# Antibody Fv variants against a Sulfolobales TusA family sulfurtransferase

A histidine on a helix was the most distinctive residue of this site on a TusA family sulfurtransferase from Sulfolobales. Around it lay an isoleucine, a leucine and a strand, with several aspartates further along. All structures and changes in binding described here were computed, and none was measured.

Target sequence: MPQTFTLDLRGKSCDEFMVEISKVLVAMKPGDVLSLTADSDRILCTHQLLKNAPRYLFKGDVVGDHAEITIRRIR

Starting Fv: VH: QVQLQESGPGLVKPSQTLSLTCSFSGFSLSSKRIGVGWIRQPSGKGLEWLAYINYKDKKGYNPSLKSRLTISKDTSKNQVSLKITSVTAADTAVYFCARDVNYIYFYWGQGTLVTVSS VL: DIQMTQSTSSLSASVGDRVTITCRASQRIGNYLAWYQQKPGKAVKLLIFYANTLKSGVPSRFSGSGSGTDYTLTISSLQQEDFATYFCQQTKNLPLTFGQGTKLEIK

The predicted pose of the binder on its target:
Amino acid sequence: MPQTFTLDLRGKSCDEFMVEISKVLVAMKPGDVLSLTADSDRILCTHQLLKNAPRYLFKGDVVGDHAEITIRRIR
Amino acid sequence: QVQLQESGPGLVKPSQTLSLTCSFSGFSLSSKRIGVGWIRQPSGKGLEWLAYINYKDKKGYNPSLKSRLTISKDTSKNQVSLKITSVTAADTAVYFCARDVNYIYFYWGQGTLVTVSS
Amino acid sequence: DIQMTQSTSSLSASVGDRVTITCRASQRIGNYLAWYQQKPGKAVKLLIFYANTLKSGVPSRFSGSGSGTDYTLTISSLQQEDFATYFCQQTKNLPLTFGQGTKLEIK
């Protein structure tokens, strides 16, 4: 059964943000989702982290003063 | 949920001032990096960016409209207004407001048609 | 000002086809490109930003690619609901500018 992991990383720097999500990403199995809340400019950090990682698909949205980002492991 | 809705006069006579209001919910212009922009589309044509205003009251205008544009906000009412002076038939279009983050328009209103005609 | 050109104004395809729509910038814009979908009677919808990042709620059959000046939007398996007009936008410099649009028609 796919799992959803949840993090709130508001207030983290881009480097801290990328380290924290990488810890979860390596533990995910195909079909798992990481759902996270972050400061709105962290969508760009997510893009940079995952641009060469095709087994992950992420989508982003800005909701109020924060971003909601989902990352799915597809393989 | 983020929603935006445009309201405007429908019909405006040439040489008058067109006034548009964007009313929104699900976000605030007091939030960092958030803004609202205006885009228009004449019938059967492409999209033309008009202006934006952000949470710090920073503004930008399309220079092709030669300072006919004025954008303003009322943060407490969740509203943004656009005025276009000295309108002509070339200003006939559907007018959209949209929520801006880093020059990206994440959510748009449905648009409101404004016709400039005698 | 940065001009955005979509050289194809319309194209036709069948359900299930792989479709690509192109966009060219008059100068280098890096990853500062967005794609929008417009259907009659509906609000314009953001599909992709930063050239290849999907907006939440957008189906994974949509993808973006490109850098520099040349960009593509790809629909990997066209669905009936994908009939629409697609616009690119540069998000790098004011004034913000859009491509002329590409109308996708389902055969």

HC and LC mark the binder's heavy and light chains, and unprefixed residues belong to the target. Numbering is sequential along each chain. Each mutant was made from, and compared with, the best design so far, called the reference.

## 1. LC N31D

LC N31, in CDR-L1, only grazed the helix at H47 and Q48. Aspartate gave a large predicted gain and was carried forward. LC D31 lay against H47 and hydrogen-bonded to it, and LC Y50 also came to touch that histidine. A carboxylate is a stronger hydrogen-bond acceptor than an amide, which probably suited the imidazole.

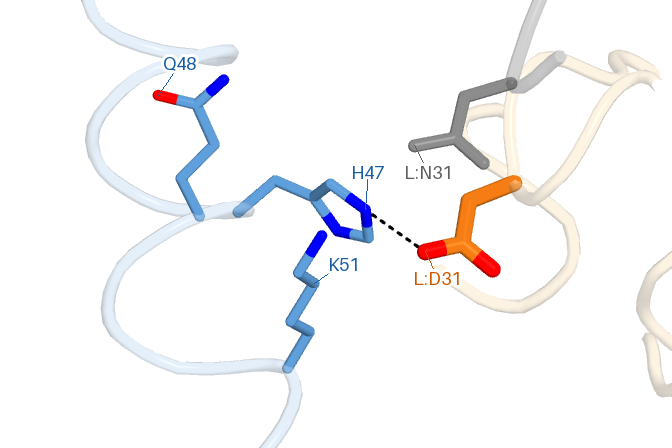
LC N31D beside H47, Q48 and K51, with the old side chain gray, the new one orange and target residues blue. These views use one predicted model apiece and draw its polar contacts as dashes; the description keeps to bonds found in a majority of the models.

## 2. LC F49Y

Framework residue LC F49 rested on I43 and G60, between helix and strand. With tyrosine, the Fv was far less likely to bind, by the model. LC Y49 kept I43 and hydrogen-bonded to the G60 backbone. HC Y107 replaced HC R99 in bonding to the V62 backbone, while HC F106 and HC Y107 lost their packing against D61. Accommodating the hydroxyl may have disturbed the fit along the strand.

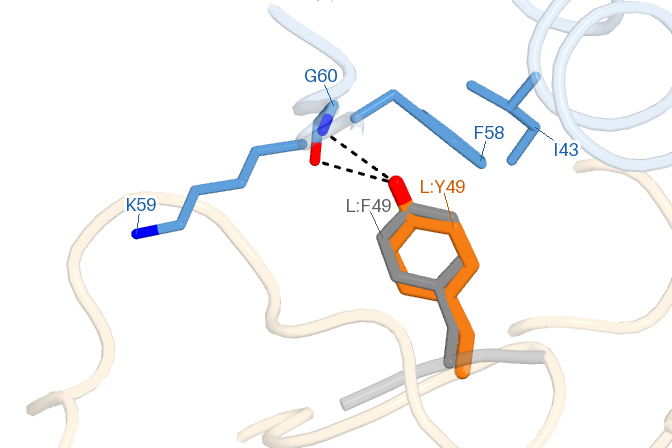
LC F49Y with I43, F58, K59 and G60.

## 3. HC V101M

HC V101, in CDR-H3, touched V62. Methionine brought a predicted loss. It kept V62 and reached S40 too, but the extra contact perhaps did not repay fitting a longer, more flexible side chain.

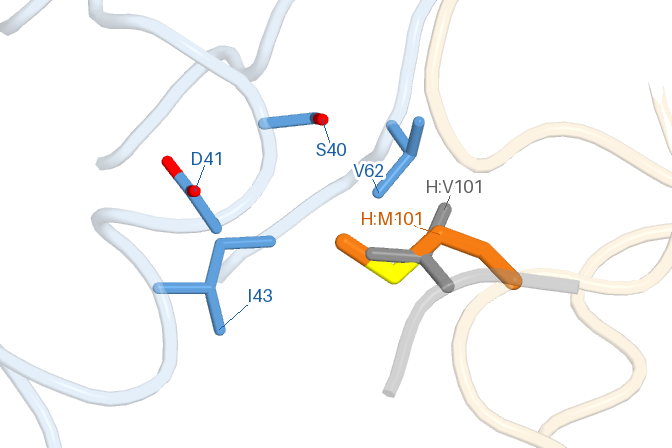
HC V101M with S40, D41, I43 and V62.

## 4. LC T53I

In CDR-L2, LC T53 sat against F58. The model rated the isoleucine mutant much less likely to bind. LC I53 touched H47, F58 and K59, but the LC S56 side chain lost its hydrogen bond to the G60 backbone. The added bulk may have unsettled the loop against the strand.

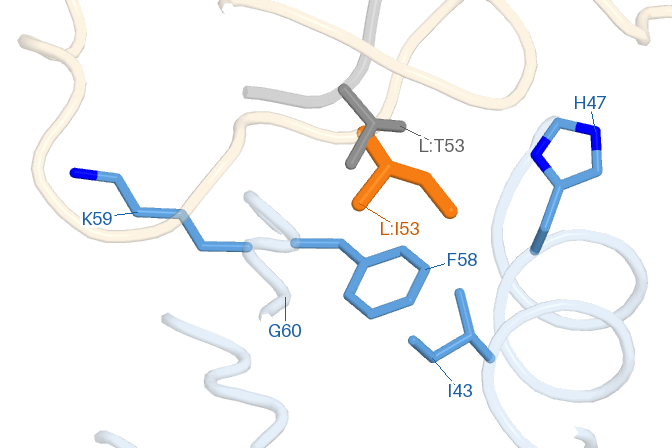
LC T53I near H47, F58, K59 and G60.

## 5. LC K55Q

LC K55, in the same loop, lay against D61, its salt-bridge partner in the starting design. Glutamine caused a large predicted loss. It hydrogen-bonded to D61, while the LC S56 side chain again let go of G60. A neutral amide was probably a poor substitute for a positive charge facing an aspartate.

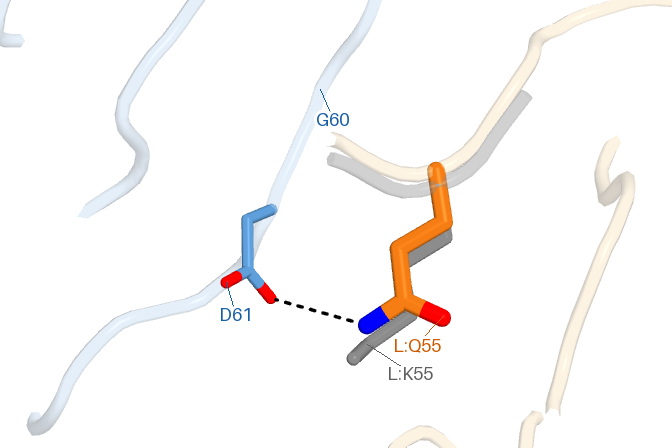
LC K55Q beside G60 and D61.

## 6. HC I34F + LC K55N

HC I34, in CDR-H1, made glancing contact with S40, G64 and D65, and LC K55 met D61. Together the mutations gave a large predicted loss, and the Fv could not be placed reliably. Removing the lysine's charge was a plausible cause, given mutant 5, but neither mutation was tested alone.

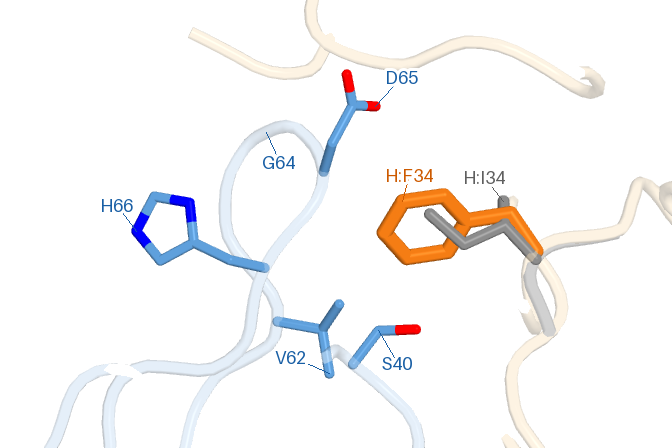
HC I34F near S40, V62, G64 and D65, with the mutant overlaid on the reference pose.

## 7. LC Y50K

The ring of LC Y50, in CDR-L2, covered I43, L44 and H47. Lysine made binding far less likely, by the model, and left the pose uncertain. A positive charge may have been costly against this largely nonpolar face of the helix.

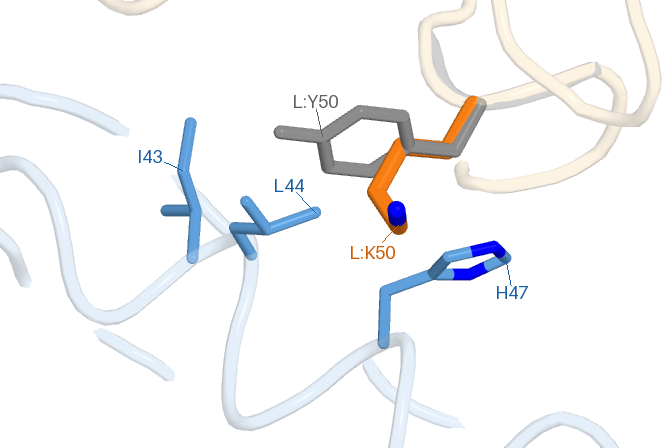
LC Y50K overlaid on the reference pose, with I43, L44 and H47.

## 8. LC Y50T

Threonine replaced the same tyrosine over I43, L44 and H47. Predicted binding was about unchanged, and the reference stayed. LC T50 touched only H47, but HC N102 now met D41 and L44. The ring was apparently dispensable, perhaps because CDR-H3 made up some of the lost packing.

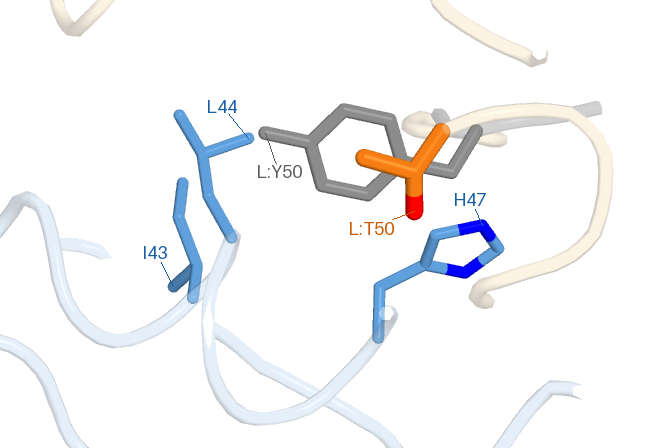
LC Y50T with I43, L44 and H47.

## 9. LC F49R

LC F49, seated on I43 and G60, became arginine. A large predicted loss followed, with no dependable structure for the complex. The likely difficulty was burying a charged group where a plain aromatic ring had fitted.

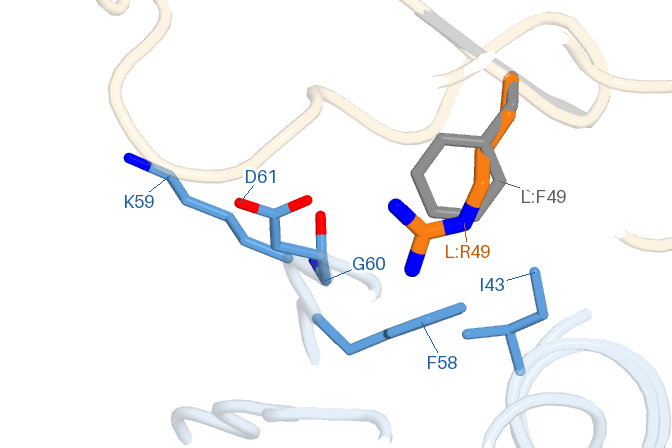
LC F49R superimposed on the reference pose, near I43, F58, G60 and D61.

## 10. HC K32S + HC I34E

Both CDR-H1 residues had little contact: HC K32 brushed S40, and HC I34 brushed S40, G64 and D65. This mutant was far more likely to bind, by the model, and became the reference. HC S32 lay against D65 and HC E34 against D41. Between them, HC R33 gained a salt bridge to D39 and a backbone hydrogen bond to S40, although HC R99 lost V62.

Better seating of the loop may have outweighed the repulsion expected between HC E34 and D41. Neither mutation could be credited separately.

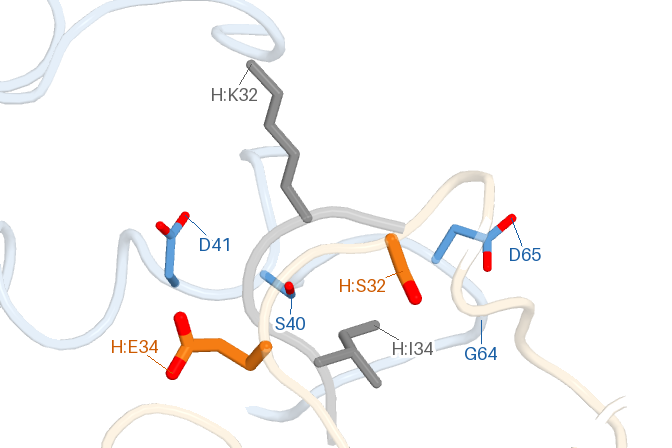
HC K32S + HC I34E with S40, D41, G64 and D65.

## 11. HC F106R + LC K55Y

HC F106, in CDR-H3, spanned I43, D61 and V62, while LC K55 formed a salt bridge with D61. The predicted loss was large, and no trustworthy pose emerged. The mutant gave up both nonpolar packing and a charge pair, and either could have been responsible.

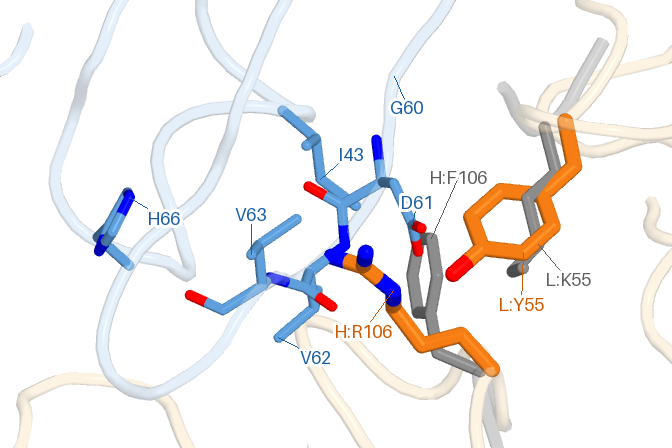
HC F106R + LC K55Y overlaid on the reference pose, near I43, G60, D61 and V62.

## 12. HC V101Y

In this reference, HC V101 nestled among S40, I43 and V62. Tyrosine left the Fv much less likely to bind, by the model. It hydrogen-bonded to D41 and to the S40 and D41 backbone, but the binder shifted. HC R99 regained V62 and LC D31 paired with K51, while HC S28 and HC S31 lost their bonds to D65 and HC R33 its packing against D39. As with methionine, the side chain was probably too large for the position.

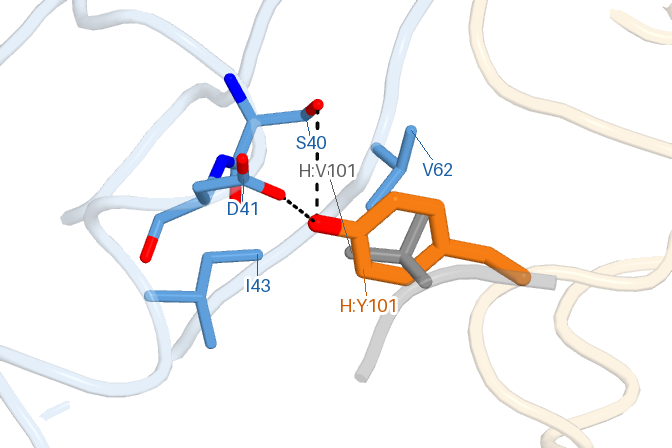
HC V101Y with S40, D41, I43 and V62.

## 13. HC F106N

HC F106 bridged helix and strand through I43, D61 and V62. Asparagine produced a large predicted loss, and its contacts could not be assigned with confidence. A small polar amide presumably could not replace the ring's hydrophobic surface.

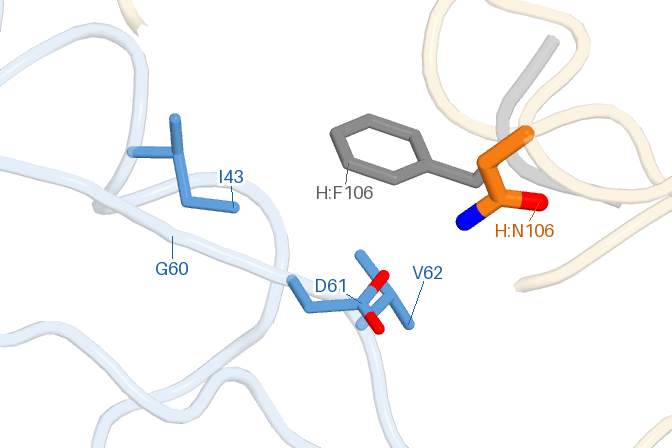
HC F106N with I43, G60, D61 and V62.

## 14. HC I104L

HC I104, in CDR-H3, only skimmed I43. Leucine made no appreciable difference to the prediction and was not kept. It had no consistent target contact, and HC V101 lost its touch on I43. The position seemed too peripheral for so conservative a swap to matter.

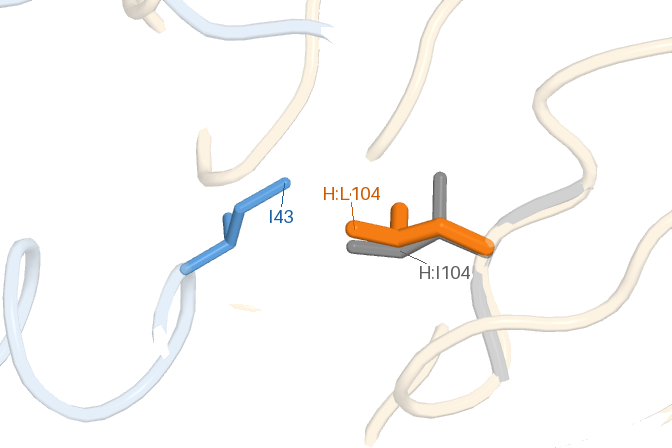
HC I104L beside I43.

## 15. HC R33K

HC R33 formed salt bridges with D39 and D41 and a backbone hydrogen bond to S40, close to the like-charged R42. The lysine mutant was about as likely to bind, by the model, so arginine stayed. HC K33 kept these contacts except the salt bridge to D41, which it still touched. Either cation apparently served.

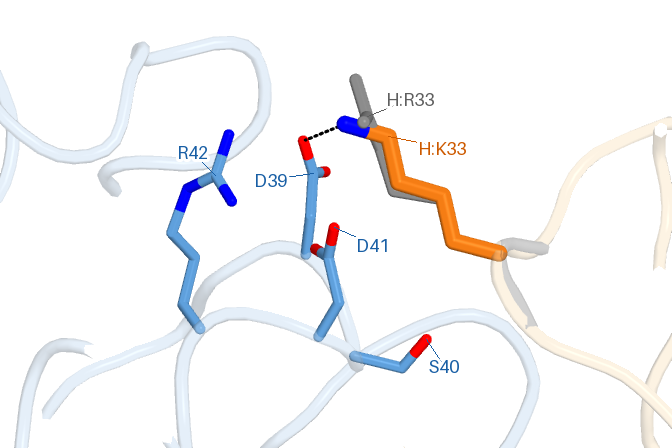
HC R33K with D39, S40, D41 and R42.

## 16. LC L54D

LC L54, in CDR-L2, leaned on K59 and shared a backbone-to-backbone hydrogen bond with G60. Aspartate gave a predicted gain and was kept. The contacts were unchanged and so did not explain it. Attraction to the positive K59 was plausible, though no salt bridge appeared.

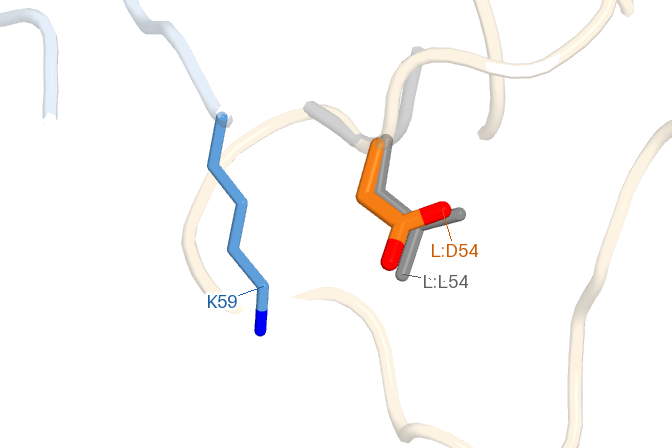
LC L54D beside K59.

## The best design and what the target wants

The best design carried HC K32S + HC I34E + LC N31D + LC L54D. By the model, it was far more likely to bind than the start, and its interface was predicted with confidence.

Final Fv: VH: QVQLQESGPGLVKPSQTLSLTCSFSGFSLSSSREGVGWIRQPSGKGLEWLAYINYKDKKGYNPSLKSRLTISKDTSKNQVSLKITSVTAADTAVYFCARDVNYIYFYWGQGTLVTVSS VL: DIQMTQSTSSLSASVGDRVTITCRASQRIGDYLAWYQQKPGKAVKLLIFYANTDKSGVPSRFSGSGSGTDYTLTISSLQQEDFATYFCQQTKNLPLTFGQGTKLEIK

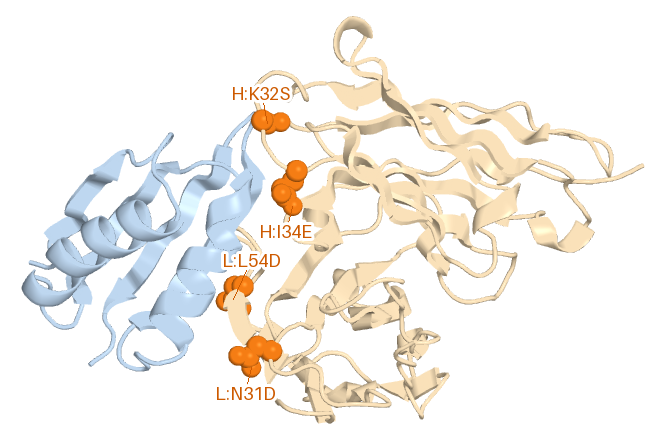
The final complex, with the target pale blue, the binder pale orange and side chains that differ from the start as orange spheres.

The predictions favored a hydrophobic center over I43 and the strand, with phenylalanine at LC 49 and HC 106 and a compact valine at HC 101. Along the strand, they preferred threonine at LC 53, aspartate at LC 54 beside K59, and lysine at LC 55 facing D61, with the hydrogen bonds from CDR-L2 to G60 intact.

At the edges, they favored aspartate at LC 31 for H47, and the HC S32 and HC E34 pair flanking an arginine or lysine directed at D39 and D41. LC 50 tolerated threonine in place of tyrosine, and HC 104 tolerated leucine.

The changes to avoid, by the model, were a positive charge at LC 49 or LC 50, a small polar residue at HC 106, a neutral one at LC 55, and extra bulk at LC 49, LC 53 or HC 101, even where it added contacts.